Side-chain replacements in a minibinder against a Mesonia protein

The target is a nuclear transport factor 2 family protein from Mesonia.

Target sequence: MRFFTFILLFFIAFSSFSQPSEAAAKQMVQEFFKTFHEQDSVKLKTFAFEKVQLKSIGKKENGKMVVNTDSYEKFVSSISSIPAEVNFEERLGNLTVNTDGYLANVWMPYEFYINNEFSHCGVNNFQLIYIDKAWKILSIVDTRKKQACKD

Starting binder sequence: SKEEERKKNEAMEKEIAELAKRVKELVEEVLKELKGDEEKRKEAVNMLERVEDFVENQDAPPAGLSKEDKLKFKIVFQQKFIEKLEKMLQ

The predicted pose of the binder on its target:
């Protein structure tokens, strides 16, 4: 009888340790894209930690790599300017999370559609900071390709 | 090539202009043919105003999209209004 009590106490202490930071980072990125699709610019502002830059990596037809940089604030304001009649969708593949509890990287493939017509595809790379019991965006980098995203 | 991309964009800009002309023509037809339907006439005028605002706005659509995607947004927007206006006239 004394052995069961010892094992039970040890098991309880172990289980309280295991839960939340990867799942929370994944959930935050999913909520970001939900908010993006809803065009809710007020809520989109709440995800950023201070000033965030967006970088997009593409390739010109001559093979030259190009990087475009925009502010998060300009991105957010421009989302609210899209007429509701125009359908658009970022369709996400599987989300991969790496974190040490202070920093998270959330990586996923995507396809972008306008009026259910394929536009481009690539990868999103979110870098997040854990602050005030929430994950916030430090930076977003994406790639943009016209082809070669489907296996 | 740059020339092929430029030609695609020029063709899309020409299509945007043709669609804007078509929207205006359909709105004029609604105003002429549906004189007894004040609600549809007001809705048609509102559609024309929204097309002129969105299509002619140099700052729209959003940052982070390619020039081609921005042109596609303008085309899709106008096509949806043309379909609705044509339905009003049936």

All structures and outcomes described here are computed predictions, and none has been measured.

1. What does P62V do to a binder loop proline that rests against target S78, I79 and I82? The predicted effect is neutral, so the starting design remains the incumbent, the best so far. Valine touches target F75 and S78, while hydrogen bonds to target R144 and N115 disappear elsewhere. The new nonpolar contact may offset the losses.

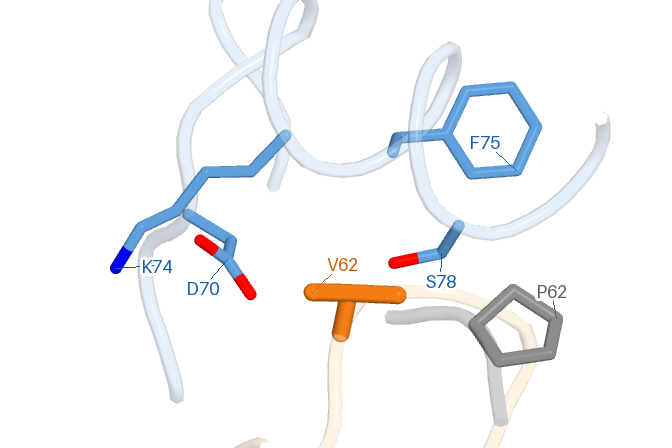
P62V near target D70, K74, F75 and S78, with the old side chain gray, the new one orange and target residues blue. Dashes in these pictures mark polar contacts in a single prediction; the text follows the consensus of the predictions, so the two can differ.

2. How does K2S/G64V fare, given that the binder's helix 1 lysine only grazes target E61 and its loop glycine makes a backbone hydrogen bond to target R144? The predicted effect is positive, and both replacements carry forward. Serine meets E61, while valine keeps the backbone bond and reaches target F36, F75 and I79. Covering this hydrophobic patch plausibly helps, though neither replacement is tested alone.

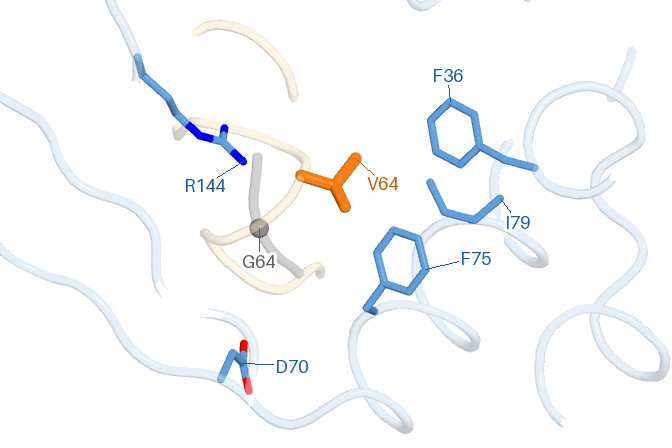
G64V with target F36, F75, I79 and R144.

3. Binder V76, in helix 3, lies against target V86 and N115; what follows from V76Y? This candidate has a negative predicted effect and is dropped. Tyrosine contacts target I114 and N115 and hydrogen-bonds to E117, but leaves V86. The added bond may not repay the cost of accommodating a large ring.

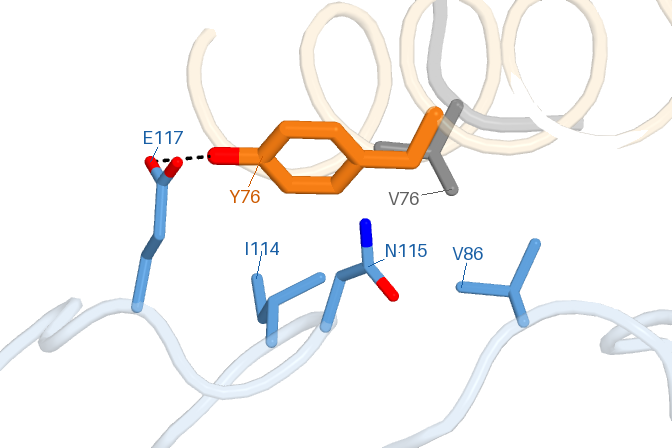
V76Y with target V86, I114, N115 and E117.

4. What happens with F73M, where the binder's helix 3 ring sits among target I82, V86, F88, F112 and I114? The predicted effect is positive, making this the incumbent. Methionine retains I82, V86 and I114, and the backbone of binder A63 gains a hydrogen bond to target D70. A flexible nonpolar chain may fit this patch more comfortably than a rigid ring.

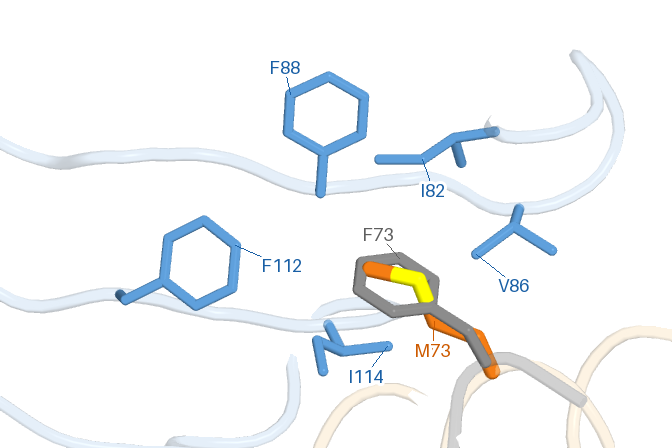
F73M with target I82, V86, F88, F112 and I114.

5. Binder S1 makes a backbone hydrogen bond to target E61, and binder V76 touches target N115; what does S1N/V76L bring? Its predicted effect is negative, so the incumbent stays. Asparagine finds no stable partner, while leucine still touches N115. The lost bond or the longer side chain at 76 could be responsible.

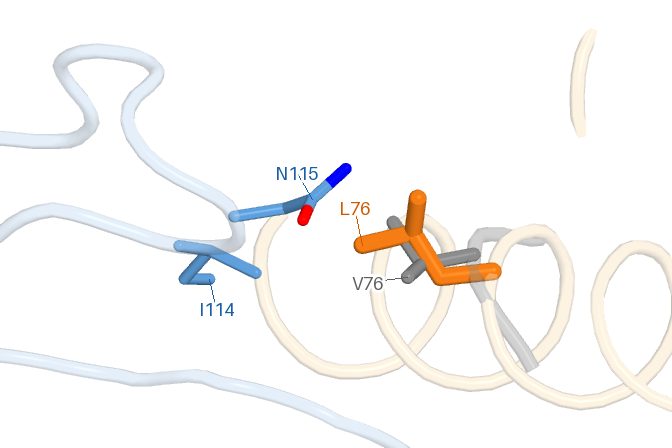
V76L with target I114 and N115.

6. What comes of Q58Y, at a binder loop glutamine with no lasting target contact? The predicted effect is strongly positive, and the candidate becomes the incumbent. Tyrosine hydrogen-bonds to the backbone of target S78 and lies against S81 and I82. Nearby, binder P61 gains contact with target D70, and binder P62 with target N68 and R144. A ring tipped with a hydroxyl offers both packing and hydrogen bonding, which probably anchors the loop.

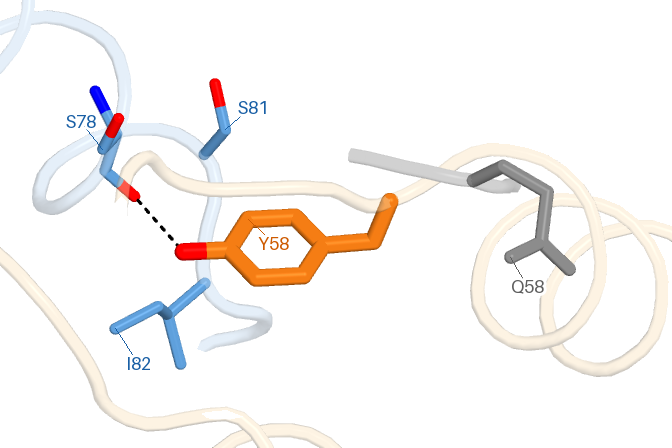
Q58Y with target S78, S81 and I82.

7. How does F54Y/M73Y compare, when binder F54 in helix 2 touches target P83 and binder M73 sits among target I82, V86, F88, F112 and I114? The pair is rejected, with a strongly negative predicted effect. Binder Y54 keeps P83, but Y73 loses F88 and F112. A rigid ring with a polar tip may suit that hydrophobic patch poorly, although F54Y could share the blame.

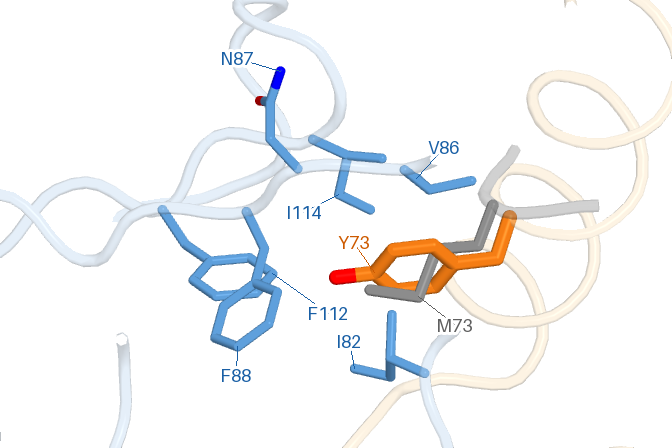
M73Y with target I82, V86, F88, F112 and I114.

8. Does P62E matter, now that this binder proline touches target N68 and makes a backbone hydrogen bond to target R144? The predicted effect is neutral, and proline stays. Glutamate preserves both interactions, suggesting that they depend more on the path of the loop than on this side chain.

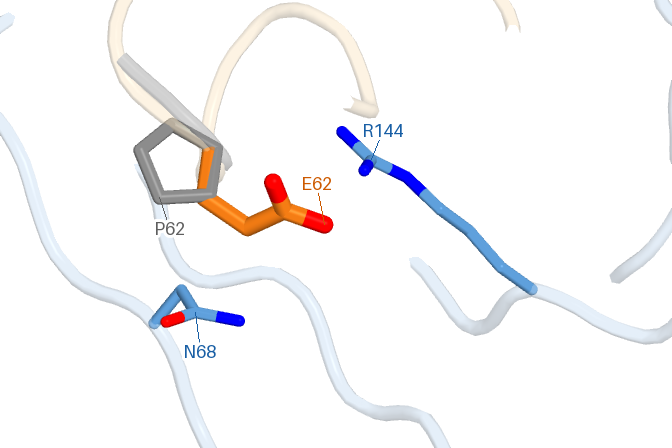
P62E with target N68 and R144.

9. What does Y58N do, replacing the binder tyrosine that engages target S78, S81 and I82? The predicted effect is strongly negative, and the incumbent holds. Asparagine makes no persistent contact, and binder P61 and P62 lose the contacts that arrived with tyrosine. Although an amide can form hydrogen bonds, this one seems too short to stand in for the ring.

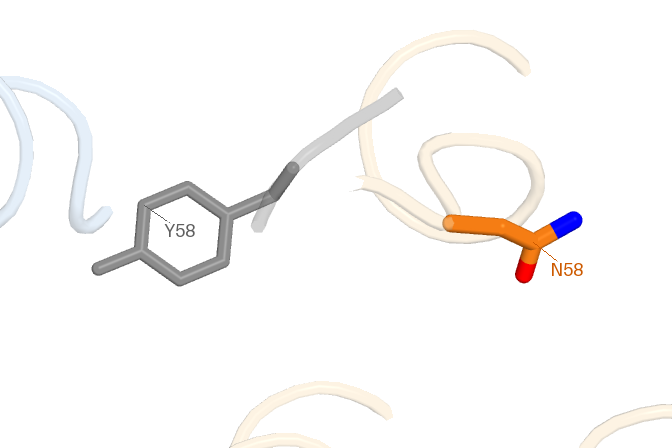
Y58N, with no target residue close enough to be drawn.

10. Binder S2, in helix 1, only brushes target E61 in the incumbent; what changes with S2H? The predicted effect is neutral, so serine is retained. Histidine hydrogen-bonds to the backbone of target K60, E61 and G63. These added contacts do not explain the unchanged outcome.

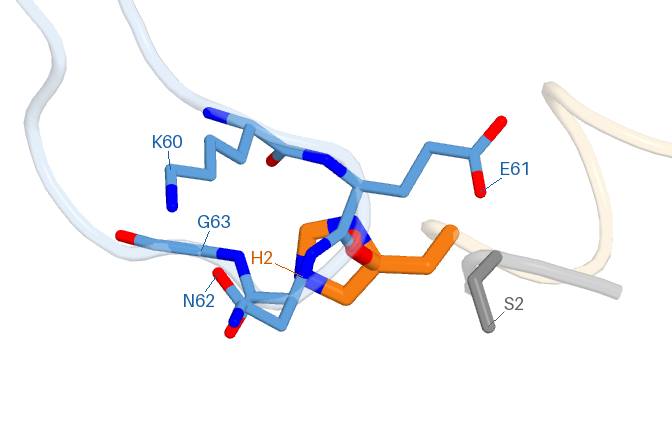
S2H with target K60, E61, N62 and G63.

11. What about R50N/D69I, where binder R50 in helix 2 forms a salt bridge with target E85, and binder D69 in helix 3 touches target F112 and I114 and hydrogen-bonds to S119? A negative predicted effect leaves the incumbent in place. Asparagine has no steady partner, isoleucine keeps only I114, and binder L65 loses target F112. Removing either polar interaction could account for the decline.

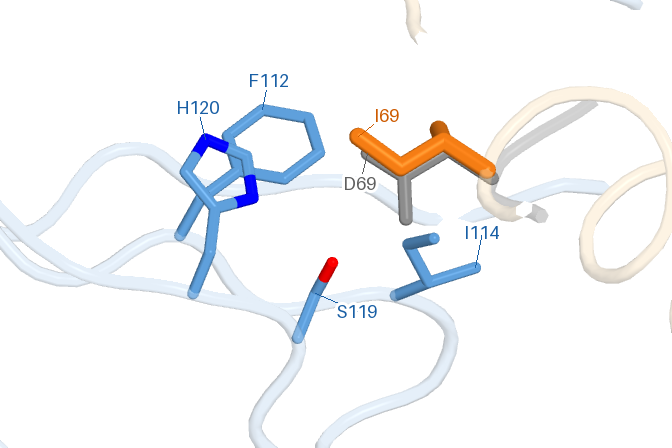
D69I with target F112, I114, S119 and H120.

12. How does the binder respond to M73W, at the methionine surrounded by target I82, V86, F88, F112 and I114? The predicted effect is strongly negative, and methionine stays. Tryptophan keeps all but F112, while binder P62, A63 and V64 lose contacts with target R144, T69 and I79, respectively. Its bulk may shift how the binder sits and so disturb the loop.

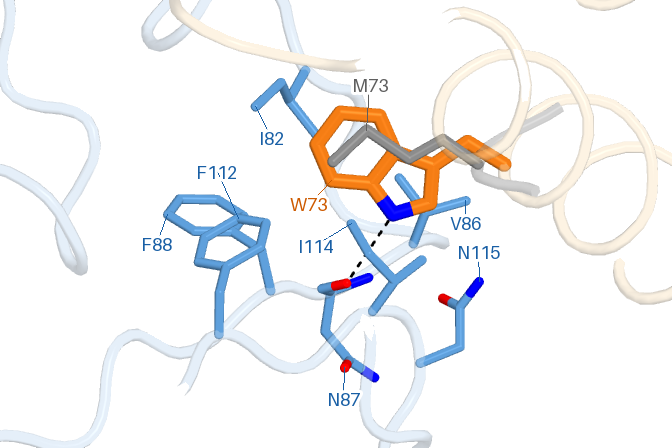
M73W with target I82, V86, F88, F112 and I114.

13. Binder K72, in helix 3, leans on target I114; what is the result of K72Q? With a neutral predicted effect, the replacement is not kept. Glutamine also touches I114, so the contact probably relies on the carbon portion of the side chain more than on its charge.

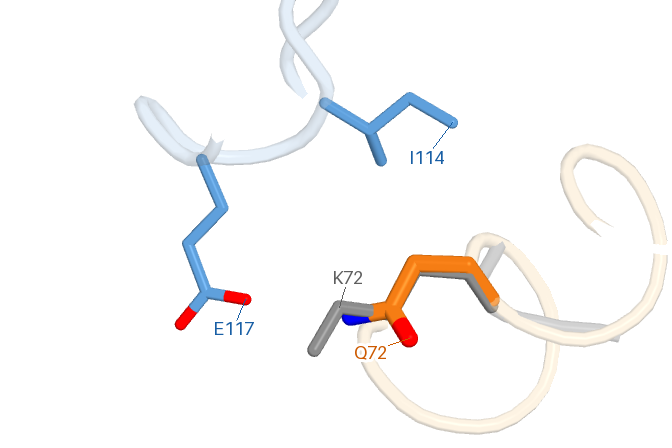
K72Q with target I114 and E117.

14. What follows from Y58T/P61K in the binder loop, where tyrosine meets target S78, S81 and I82 and proline meets target D70? The predicted effect is strongly negative, and neither replacement carries forward. Both new residues lack stable contacts, and binder P62 loses target N68 and R144. Given Y58N, losing tyrosine may be explanation enough, leaving the part played by lysine unknown.

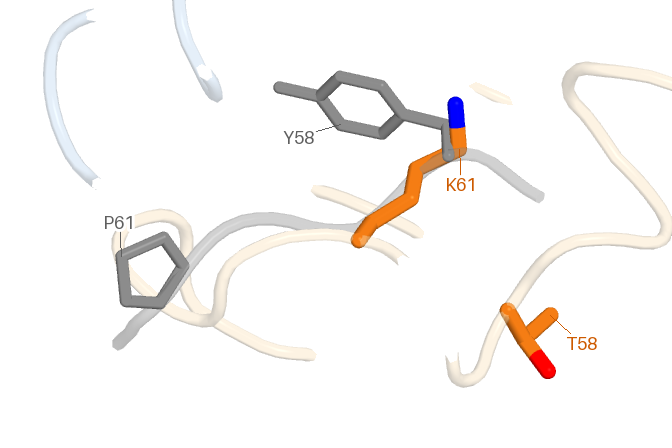
Y58T/P61K, with no target residue near enough to be drawn.

15. How does Y58E fare, putting an acid where the binder's ring adjoins target S78, S81 and I82? The candidate is set aside, its predicted effect strongly negative. Glutamate finds no lasting partner, and the loop's P61 and P62 contacts fall away. It lacks both a broad ring and a hydrogen bond donor, and presumably prefers water to this surface.

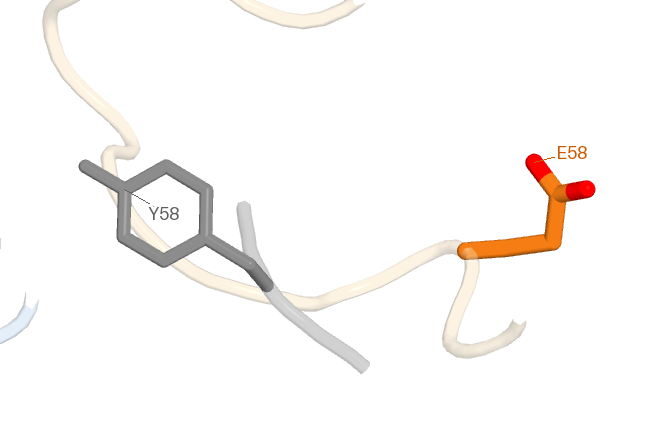
Y58E, with no target residue within drawing range.

16. What does Y58Q/K72R bring, when binder Y58 engages target S78, S81 and I82 and binder K72 touches target I114? The predicted effect is strongly negative, so the incumbent stands. Arginine hydrogen-bonds to the backbone of target F118, but glutamine has no regular contact. Undoing Q58Y is the likely cause, although arginine is not tested alone.

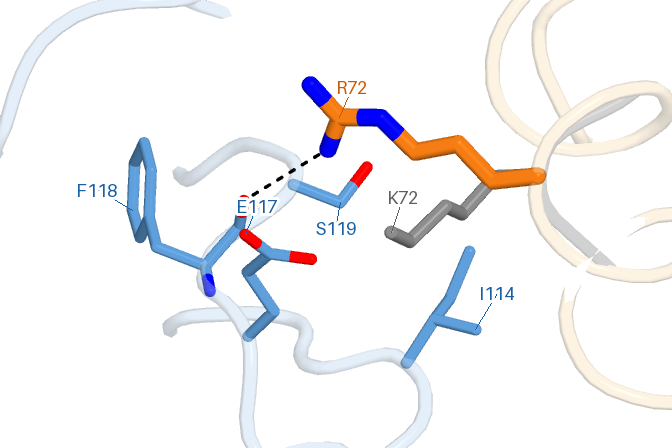
K72R with target I114, E117, F118 and S119.

17. Binder L65, in the loop, rests against target F112; what happens with L65F? The predicted effect is neutral, and leucine remains. Phenylalanine keeps F112 and adds target I79 and I82, but binder V64 loses I79 and binder P62 loses its bond to target R144. The larger ring appears to gain contacts at its neighbors' expense.

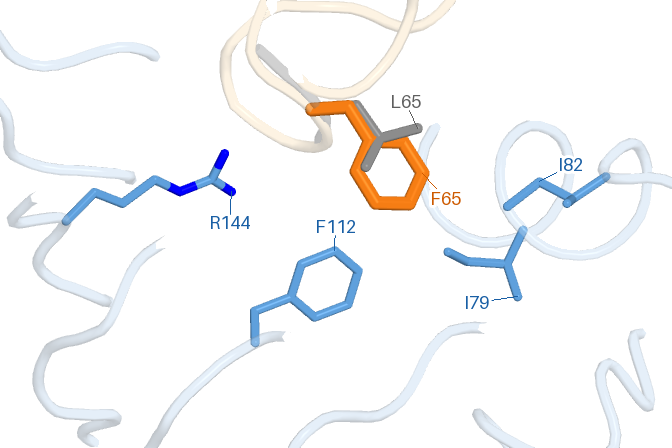
L65F with target I79, I82, F112 and R144.

The best design overall is candidate 6, which carries K2S/Q58Y/G64V/F73M. Against the start, the combined predicted effect is strongly positive, and the interface is modelled with confidence.

Final binder sequence: SSEEERKKNEAMEKEIAELAKRVKELVEEVLKELKGDEEKRKEAVNMLERVEDFVENYDAPPAVLSKEDKLKMKIVFQQKFIEKLEKMLQ

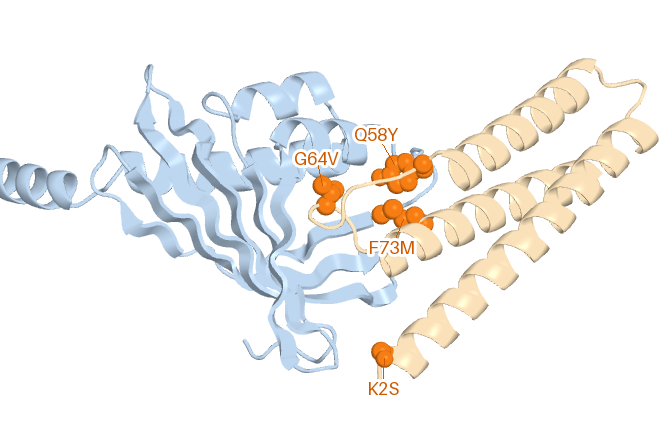
The final complex, with the target pale blue, the binder pale orange and side chains that differ from the start as orange spheres.

What, then, does this target want from a binder? The predictions most clearly favor tyrosine at binder position 58, lying against target S81 and I82 and bonding to the S78 backbone. At binder 73 they favor flexible, nonpolar methionine over phenylalanine for the patch formed by target I82, V86, F88, F112 and I114. Valine at binder 64 covers target F75 and I79 while its backbone bonds to R144, though its benefit is seen only together with K2S.

Around this core, the predictions favor compact valine at binder 76 and, on the evidence of a paired replacement, keeping binder R50 and D69 as polar partners for target E85 and S119. Binder positions 2, 62, 65 and 72 tolerate the single replacements tried, without gain. The predictions disfavor tyrosine at 76 and, most strongly, candidates with a smaller polar or acidic residue at 58 or with tryptophan or tyrosine at 73, the last seen only alongside F54Y.